Minibinder design against an EthD domain-containing protein

The starting design is a 91-residue helical minibinder that sits against an EthD domain-containing protein mainly through its second and third helices. Every structure and binding outcome here is computed, and none is measured.

Target: MSRPLGLPSLTGRGGTHGPPATLDHHAGNDTQQAHDAFLRIATNRRERTMIKVSILYPYREGGRFDVDYYCGTHMPLAAKLFGAALKGWSVDIGINAGPPGSPPPFVAAGHFLFDTADAFYEVFKPASDTLLADIPNYTDGGNGKILISEVKVTV

Starting design: NEEIKQSIFEIKEAIEVLEVVKKEGKKEEEDNFFVQYSNLIHRLDKDIYKQIKKLVDEYEKPDVSKEEKKEIIDKAIKLLKKLLKELEKEQ

Predicted complex (target, then binder):
Amino acid sequence: MSRPLGLPSLTGRGGTHGPPATLDHHAGNDTQQAHDAFLRIATNRRERTMIKVSILYPYREGGRFDVDYYCGTHMPLAAKLFGAALKGWSVDIGINAGPPGSPPPFVAAGHFLFDTADAFYEVFKPASDTLLADIPNYTDGGNGKILISEVKVTV
Amino acid sequence: NEEIKQSIFEIKEAIEVLEVVKKEGKKEEEDNFFVQYSNLIHRLDKDIYKQIKKLVDEYEKPDVSKEEKKEIIDKAIKLLKKLLKELEKEQ
Repeated sequence: MSRPLGLPSLTGRGGTHGPPATLDHHAGNDTQQAHDAFLRIATNRRERTMIKVSILYPYREGGRFDVDYYCGTHMPLAAKLFGAALKGWSVDIGINAGPPGSPPPFVAAGHFLFDTADAFYEVFKPASDTLLADIPNYTDGGNGKILISEVKVTV
Repeated sequence: NEEIKQSIFEIKEAIEVLEVVKKEGKKEEEDNFFVQYSNLIHRLDKDIYKQIKKLVDEYEKPDVSKEEKKEIIDKAIKLLKKLLKELEKEQ
């Protein structure tokens, strides 16, 4: 029986000065293996900090932003082109800023989730011609601002 | 107008980023250039966009020397300066 492979782990450091890896006895071996497996899972979770790429479209008075096209065509096109590297996506539509009735600072935000920034870059560059050419189909001109973030906490 | 002024500012910023990449060559700055500026360049001039993307592809090849990388960056800067001059005429 093979447990799911060892995740990247700090347990190597915690165990390097203990007894040899062959472990001294079966009962102690089982306990040490359980602790090591737990540390690998916990360490692996932290080492898998995701990357979020956000395209934030500033609000423009009188500007066009076609929400139905963005949500129903552009973002699915991006997801198709990014393929398995893309771990999730979402769209936010701005409601307000703070003062009631004021326009939002961003009319929309598209978000893409990746394992690493390199994973994003590797699929973005070959997709860029198609995705950038599609932009006029849903907006009439503002540059989206691009925020690349580490996702530190998800609940 | 304000959109042209903002585009001028951002193209100047893009040139400054390439000058840093030329001098220091940090990988994060190399990848970030295309991610951050390709949309603006594409919107402003599709032919310059295509030339920039080709230069990025050349830069990323595994057999490119440091001297060749600097030459590629100089070509990209020249293209962005050409774009900048076109924008400044419309200002």

On binder helix 2, Phe34 and Val35 cover a largely aromatic target patch (Phe120, Tyr121, Phe124), Gln36 hydrogen-bonds to the backbone of target Ile146, and Asn39 and His42 rest against target Leu132. On helix 3, Tyr49, Lys53, Asp57 and Glu60 form a polar network around target Lys125, Ser128 and Asp129. Each variant is compared with the baseline, the best design up to that point.

1. Mutating glutamate 10 to arginine and arginine 43 to lysine makes the binder far less sticky in the prediction. Both original residues, on helices 1 and 2, hydrogen-bond to Asn143 in a target loop. The variant cannot be placed reliably, so what becomes of those bonds, and which mutation matters, is unknown.

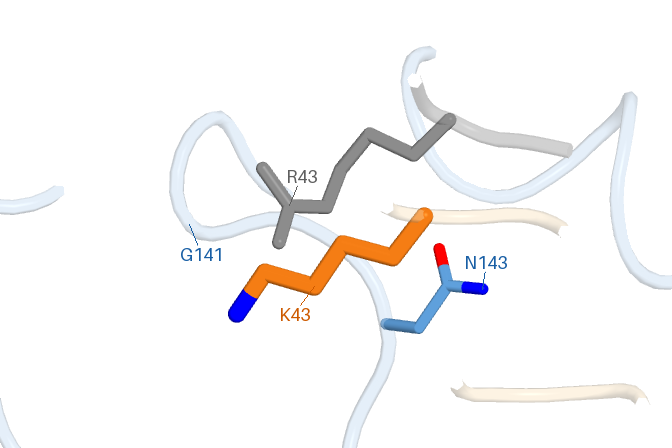
Arginine 43 to lysine near target Gly141 and Asn143, with the old side chain gray, the new one orange and target residues blue. Each close-up shows one of several predicted models, with close polar atoms joined by dashes; the text follows the consensus of the predictions, so the two can differ.

2. For asparagine 39 to tyrosine with leucine 40 to valine, both on helix 2, the predicted outcome is a gain. Asn39 reaches only target Leu132, whereas Tyr39 also lies against Ile135, Gly142 and Asn143. Val40 gives up leucine's contact with Asn143, the binder shifts, and its Gln36 stops packing against target Ile146. The ring plausibly buries more nonpolar surface, though neither mutation is tested alone. Both enter the baseline.

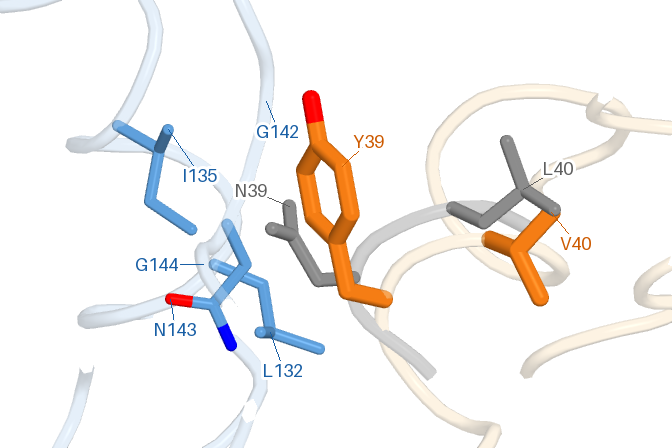
Asparagine 39 to tyrosine and leucine 40 to valine, with target Leu132, Ile135, Gly142 and Asn143.

3. The model suggests that aspartate 31 to glutamate with phenylalanine 34 to leucine leaves affinity much lower. On helix 2, Glu31 loses aspartate's contact with target Tyr121 yet stays near the like-charged Asp118. Phe34 spans target Phe124, Lys125 and Ser128, while Leu34 meets only Tyr121. The binder shifts, and its His42 leaves target Ala133. Losing the broad aromatic face may be costly, but the two effects cannot be separated.

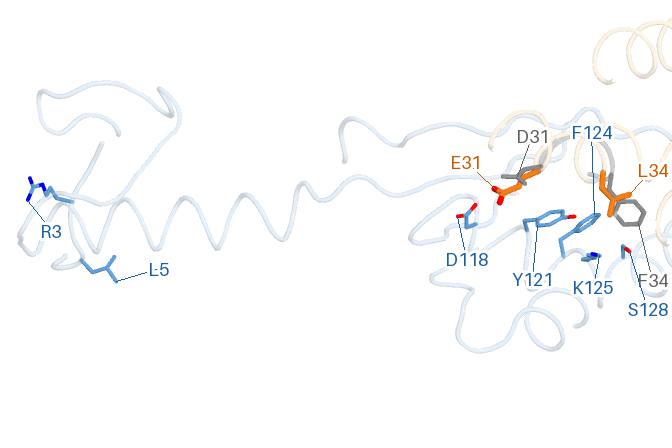
Aspartate 31 to glutamate and phenylalanine 34 to leucine, with target Asp118, Tyr121, Phe124, Lys125 and Ser128.

4. With lysine 27 to phenylalanine and phenylalanine 33 to lysine, the predicted grip loosens sharply. Lys27, on helix 2, forms a salt bridge with target Asp118, although it also lies near the like-charged Arg3. Phe27 makes no lasting contact, nor does either residue at position 33, and the binder adopts a different pose. The lost bridge, a disturbance within the binder, or both could be responsible.

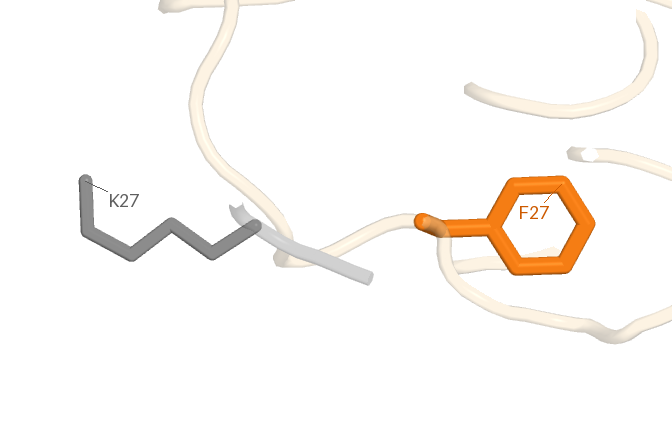
Lysine 27 to phenylalanine in the superimposed designs, with no target residue near enough to draw.

5. Given leucine 18 to phenylalanine and tyrosine 49 to arginine, the binder is expected to bind far less readily. Leu18, on helix 1, has no stable target contact. Tyr49, on helix 3, hydrogen-bonds to target Ser128 and Asp129 while lying against Leu132, a dual role that suits a ring bearing a hydroxyl. No dependable pose emerges, and either mutation could account for the loss.

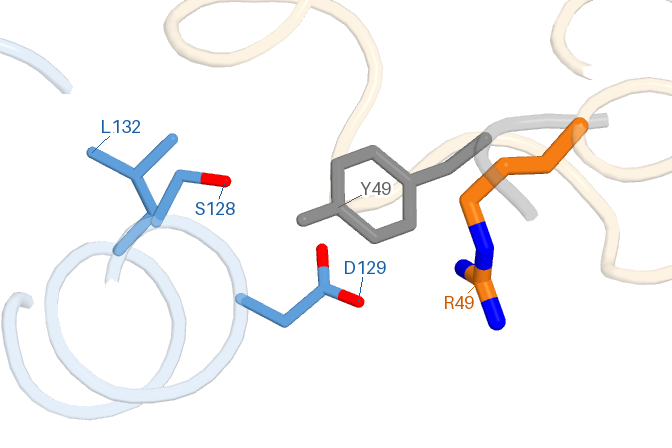
Tyrosine 49 to arginine, with target Ser128, Asp129 and Leu132.

6. Phenylalanine 33 to leucine, alone, gives a large predicted loss. Neither side chain holds a target contact, but the pose moves: binder Gln36 loses its hydrogen bond to the backbone of target Ile146, and binder Tyr39 leaves target Gly142. Phe33 may therefore help position helix 2 for the residues that do make contact.

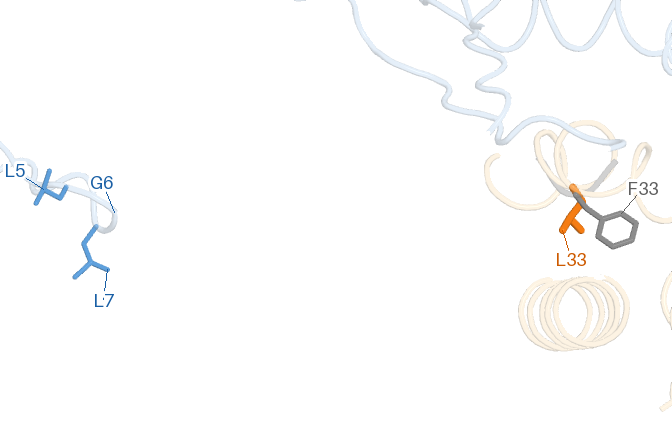
Phenylalanine 33 to leucine, with target Leu5, Gly6 and Leu7.

7. Glutamate 10 to leucine leaves the binder about as sticky in the prediction. In this baseline, Glu10 no longer contacts the target consistently. Leu10 settles against target Asn143 as the pose shifts, but a hydrocarbon against a polar loop residue apparently adds little. The mutation is not kept.

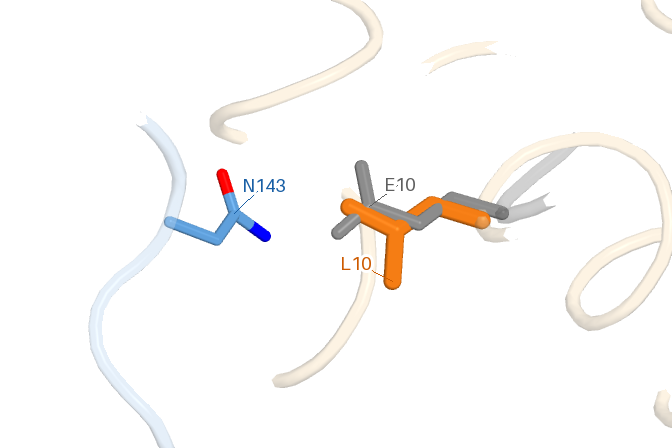
Glutamate 10 to leucine beside target Asn143.

8. The computed outcome for glutamate 29 to valine is a wash. This helix 2 position has no persistent target contact before or after, and although the pose moves, the charge seems dispensable. The baseline keeps glutamate.

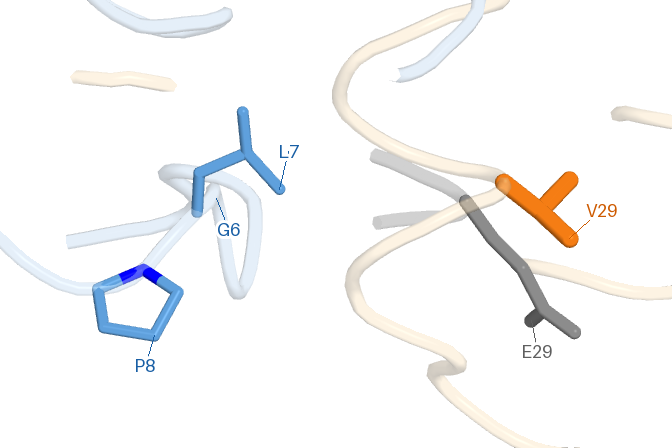
Glutamate 29 to valine, with target Gly6, Leu7 and Pro8.

9. Serine 38 to threonine leaves modelled affinity much lower. Both side chains only graze target Phe124 and Leu132 from helix 2. As the binder shifts, its Phe34 and Glu60 gain contacts with target Tyr121, while its Val35 loses Tyr121 and its His42 loses target Ala133. The extra methyl may disturb how the helix seats, though this exchange of contacts does not explain so large a drop.

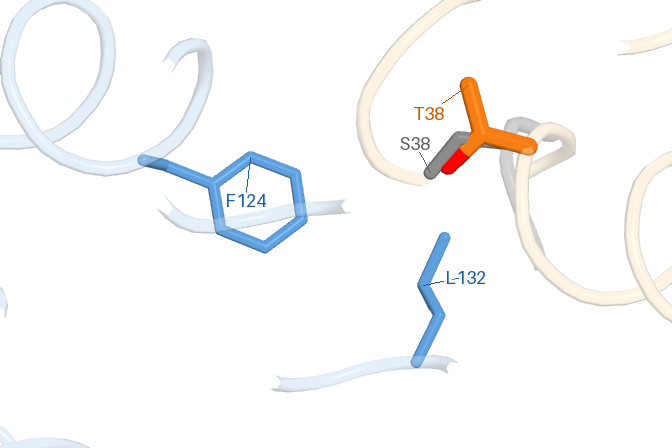
Serine 38 to threonine, with target Phe124 and Leu132.

10. With leucine 18 to aspartate and valine 56 to glutamate, the predicted grip loosens greatly. Leu18 has no regular target partner, while Val56 on helix 3 rests against target Lys125. The variant finds no trustworthy placement. Each mutation puts a charge where a hydrophobic side chain was, which could upset the binder's fold or its interface.

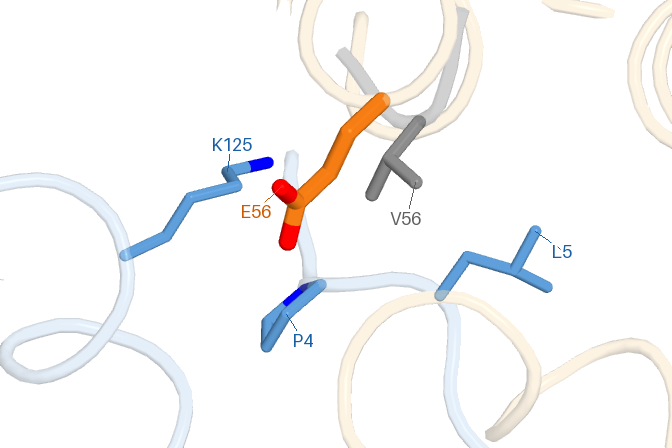
Valine 56 to glutamate in the superimposed designs, with target Pro4, Leu5 and Lys125.

11. After phenylalanine 33 to tyrosine, the binder is predicted to bind far less readily. Phe33 has no direct target contact to lose, yet one added hydroxyl leaves the pose uncertain. Together with the leucine result, this suggests a structural role sensitive to both shape and polarity.

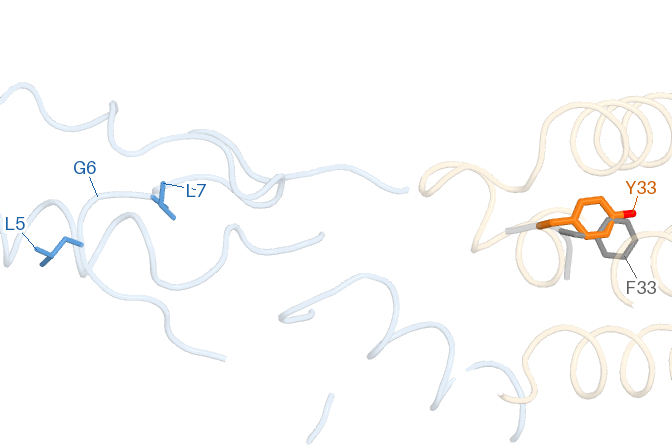
Phenylalanine 33 to tyrosine, with target Leu5, Gly6 and Leu7.

12. Lysine 27 to aspartate with asparagine 32 to alanine gives a predicted loss. Asp27 cannot keep lysine's salt bridge to target Asp118. Further along helix 2, Asn32 brushes target Tyr121 and Ile148, and Ala32 only Tyr121. The pose shifts. The missing bridge is a plausible cause, though it is never tested in isolation.

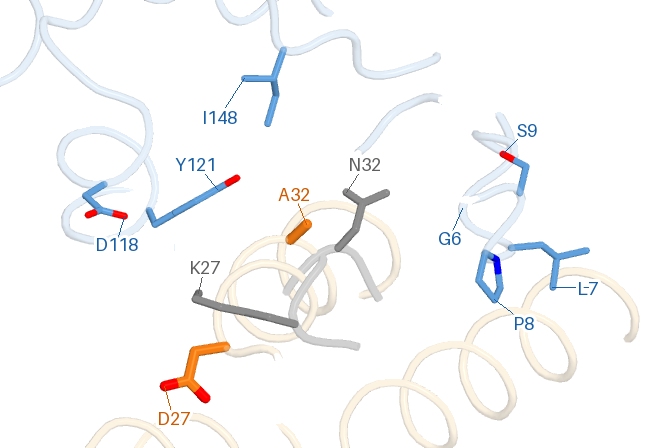
Lysine 27 to aspartate and asparagine 32 to alanine, with target Asp118, Tyr121 and Ile148.

13. Glutamate 60 to glutamine makes the modelled binder no more or less sticky. On helix 3, Glu60 touches target Ser2 and forms a salt bridge with Lys125. In a shifted pose, Gln60 keeps just a hydrogen bond to Lys125. A neutral partner appears sufficient, perhaps because binder Asp57 offers another negative charge nearby. Glutamate stays.

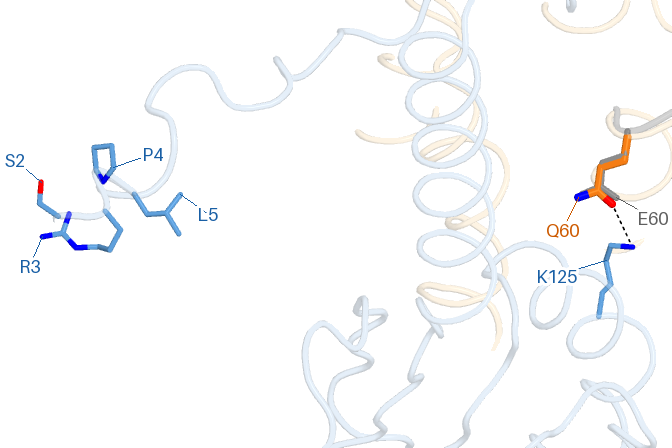
Glutamate 60 to glutamine, with target Ser2 and Lys125.

14. For leucine 18 to valine, the predicted outcome is a large loss. The pose shifts, but neither residue engages the target steadily, so direct contacts offer no explanation. Valine is shorter and less suited to a helix. Since the phenylalanine and aspartate variants also fare poorly, albeit with second mutations, Leu18 may support the binder's own packing.

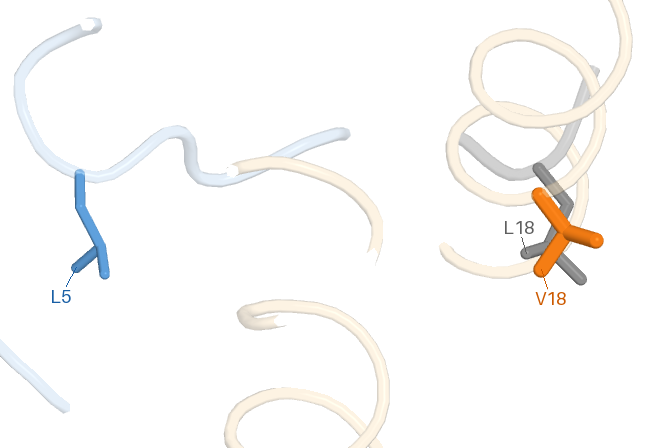
Leucine 18 to valine, with target Leu5.

15. The model suggests that glutamate 30 to leucine leaves affinity higher. Glu30, on helix 2, lies against target Leu5, whereas Leu30 holds no consistent contact in the shifted pose. The contacts do not explain the gain, although leucine may stabilize the helix or remove a charge from nonpolar surroundings. This variant becomes the baseline.

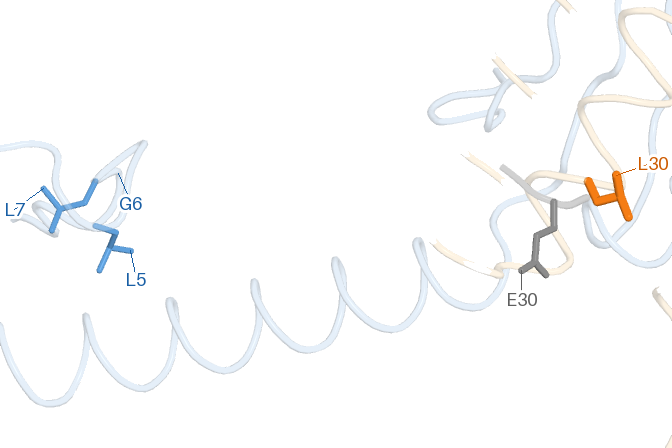
Glutamate 30 to leucine, with target Leu5, Gly6 and Leu7.

16. With arginine 43 to lysine alone, the predicted grip neither tightens nor loosens. Arg43 now only skims target Asn143, and Lys43 loses even that, so little seems to be at stake. This does not settle the cause in variant 1, where Arg43 still had a hydrogen bond to lose. The baseline is unchanged.

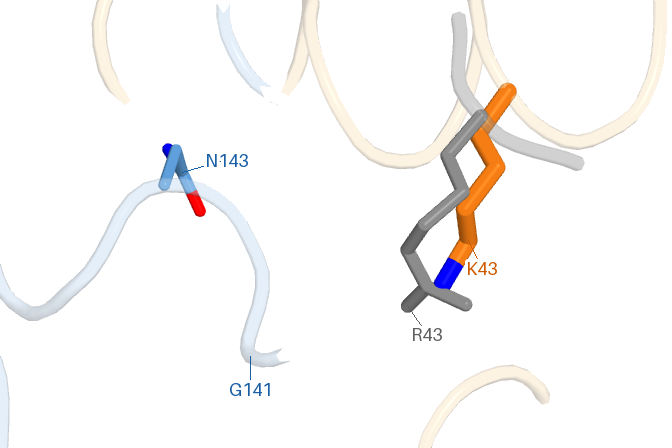
Arginine 43 to lysine, with target Gly141 and Asn143.

17. With aspartate 31 to phenylalanine and lysine 53 to alanine, the binder is expected to bind far less readily. Phe31 keeps the contact with target Tyr121 and removes the like charge near Asp118. Ala53, however, loses all that lysine provides from helix 3: a salt bridge to target Asp129 and hydrogen bonds to Ser128 and the Lys125 backbone. Binder His42 gains a hydrogen bond to Asp129, but Tyr49 loses one, and Phe34 and Val56 lose their respective contacts with target Ser128 and Lys125. The broken polar network is the likelier cause, though the mutations are not separated.

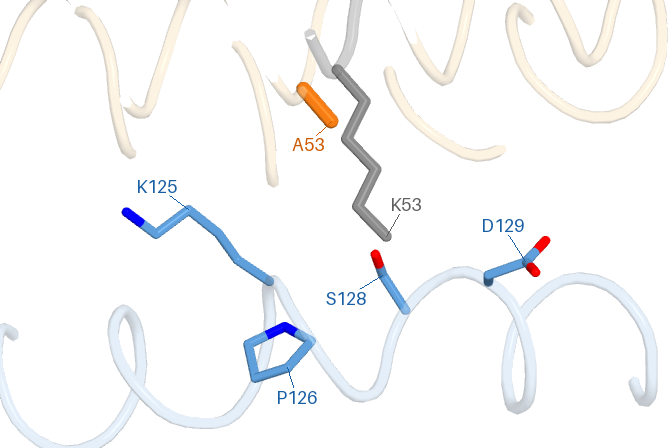
Lysine 53 to alanine, with target Lys125, Ser128 and Asp129.

The best design is variant 15, carrying glutamate 30 to leucine, asparagine 39 to tyrosine and leucine 40 to valine. It is predicted to bind far better than the start, and its interface is modelled with confidence.

Final design: NEEIKQSIFEIKEAIEVLEVVKKEGKKEELDNFFVQYSYVIHRLDKDIYKQIKKLVDEYEKPDVSKEEKKEIIDKAIKLLKKLLKELEKEQ

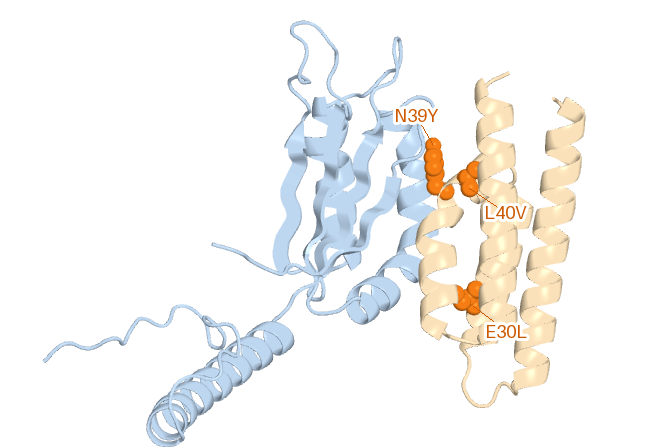
The whole final complex, with the target pale blue, the binder pale orange and side chains that differ from the start as orange spheres.

For this target, the predictions favor nonpolar coverage from helix 2 beside a polar network from helix 3. On helix 2, that means an aromatic ring at position 34 over target Phe124 and Lys125, a compact hydrophobe at 35 among Phe120, Tyr121, Phe124 and Ile146, and tyrosine at 39, tested together with Val40, across Leu132, Ile135 and Asn143. Binder Gln36 adds a hydrogen bond to the target's Ile146 backbone, and His42 covers target Leu132 and Ala133. On helix 3, the favored arrangement has Tyr49 and Lys53 donating hydrogen bonds to target Ser128 and Asp129, with Val56, an acidic residue at 57 and glutamate or glutamine at 60 around target Lys125.

The predictions also favor leucine at binder position 30 and tolerate the single mutations at 10, 29 and 43. They argue against replacing Leu18, Phe33 or Ser38, where even conservative changes are costly despite little or no target contact. Removing Lys27 or Lys53, or replacing Phe34 or Tyr49, also looks unfavorable, although that evidence comes only from paired mutations.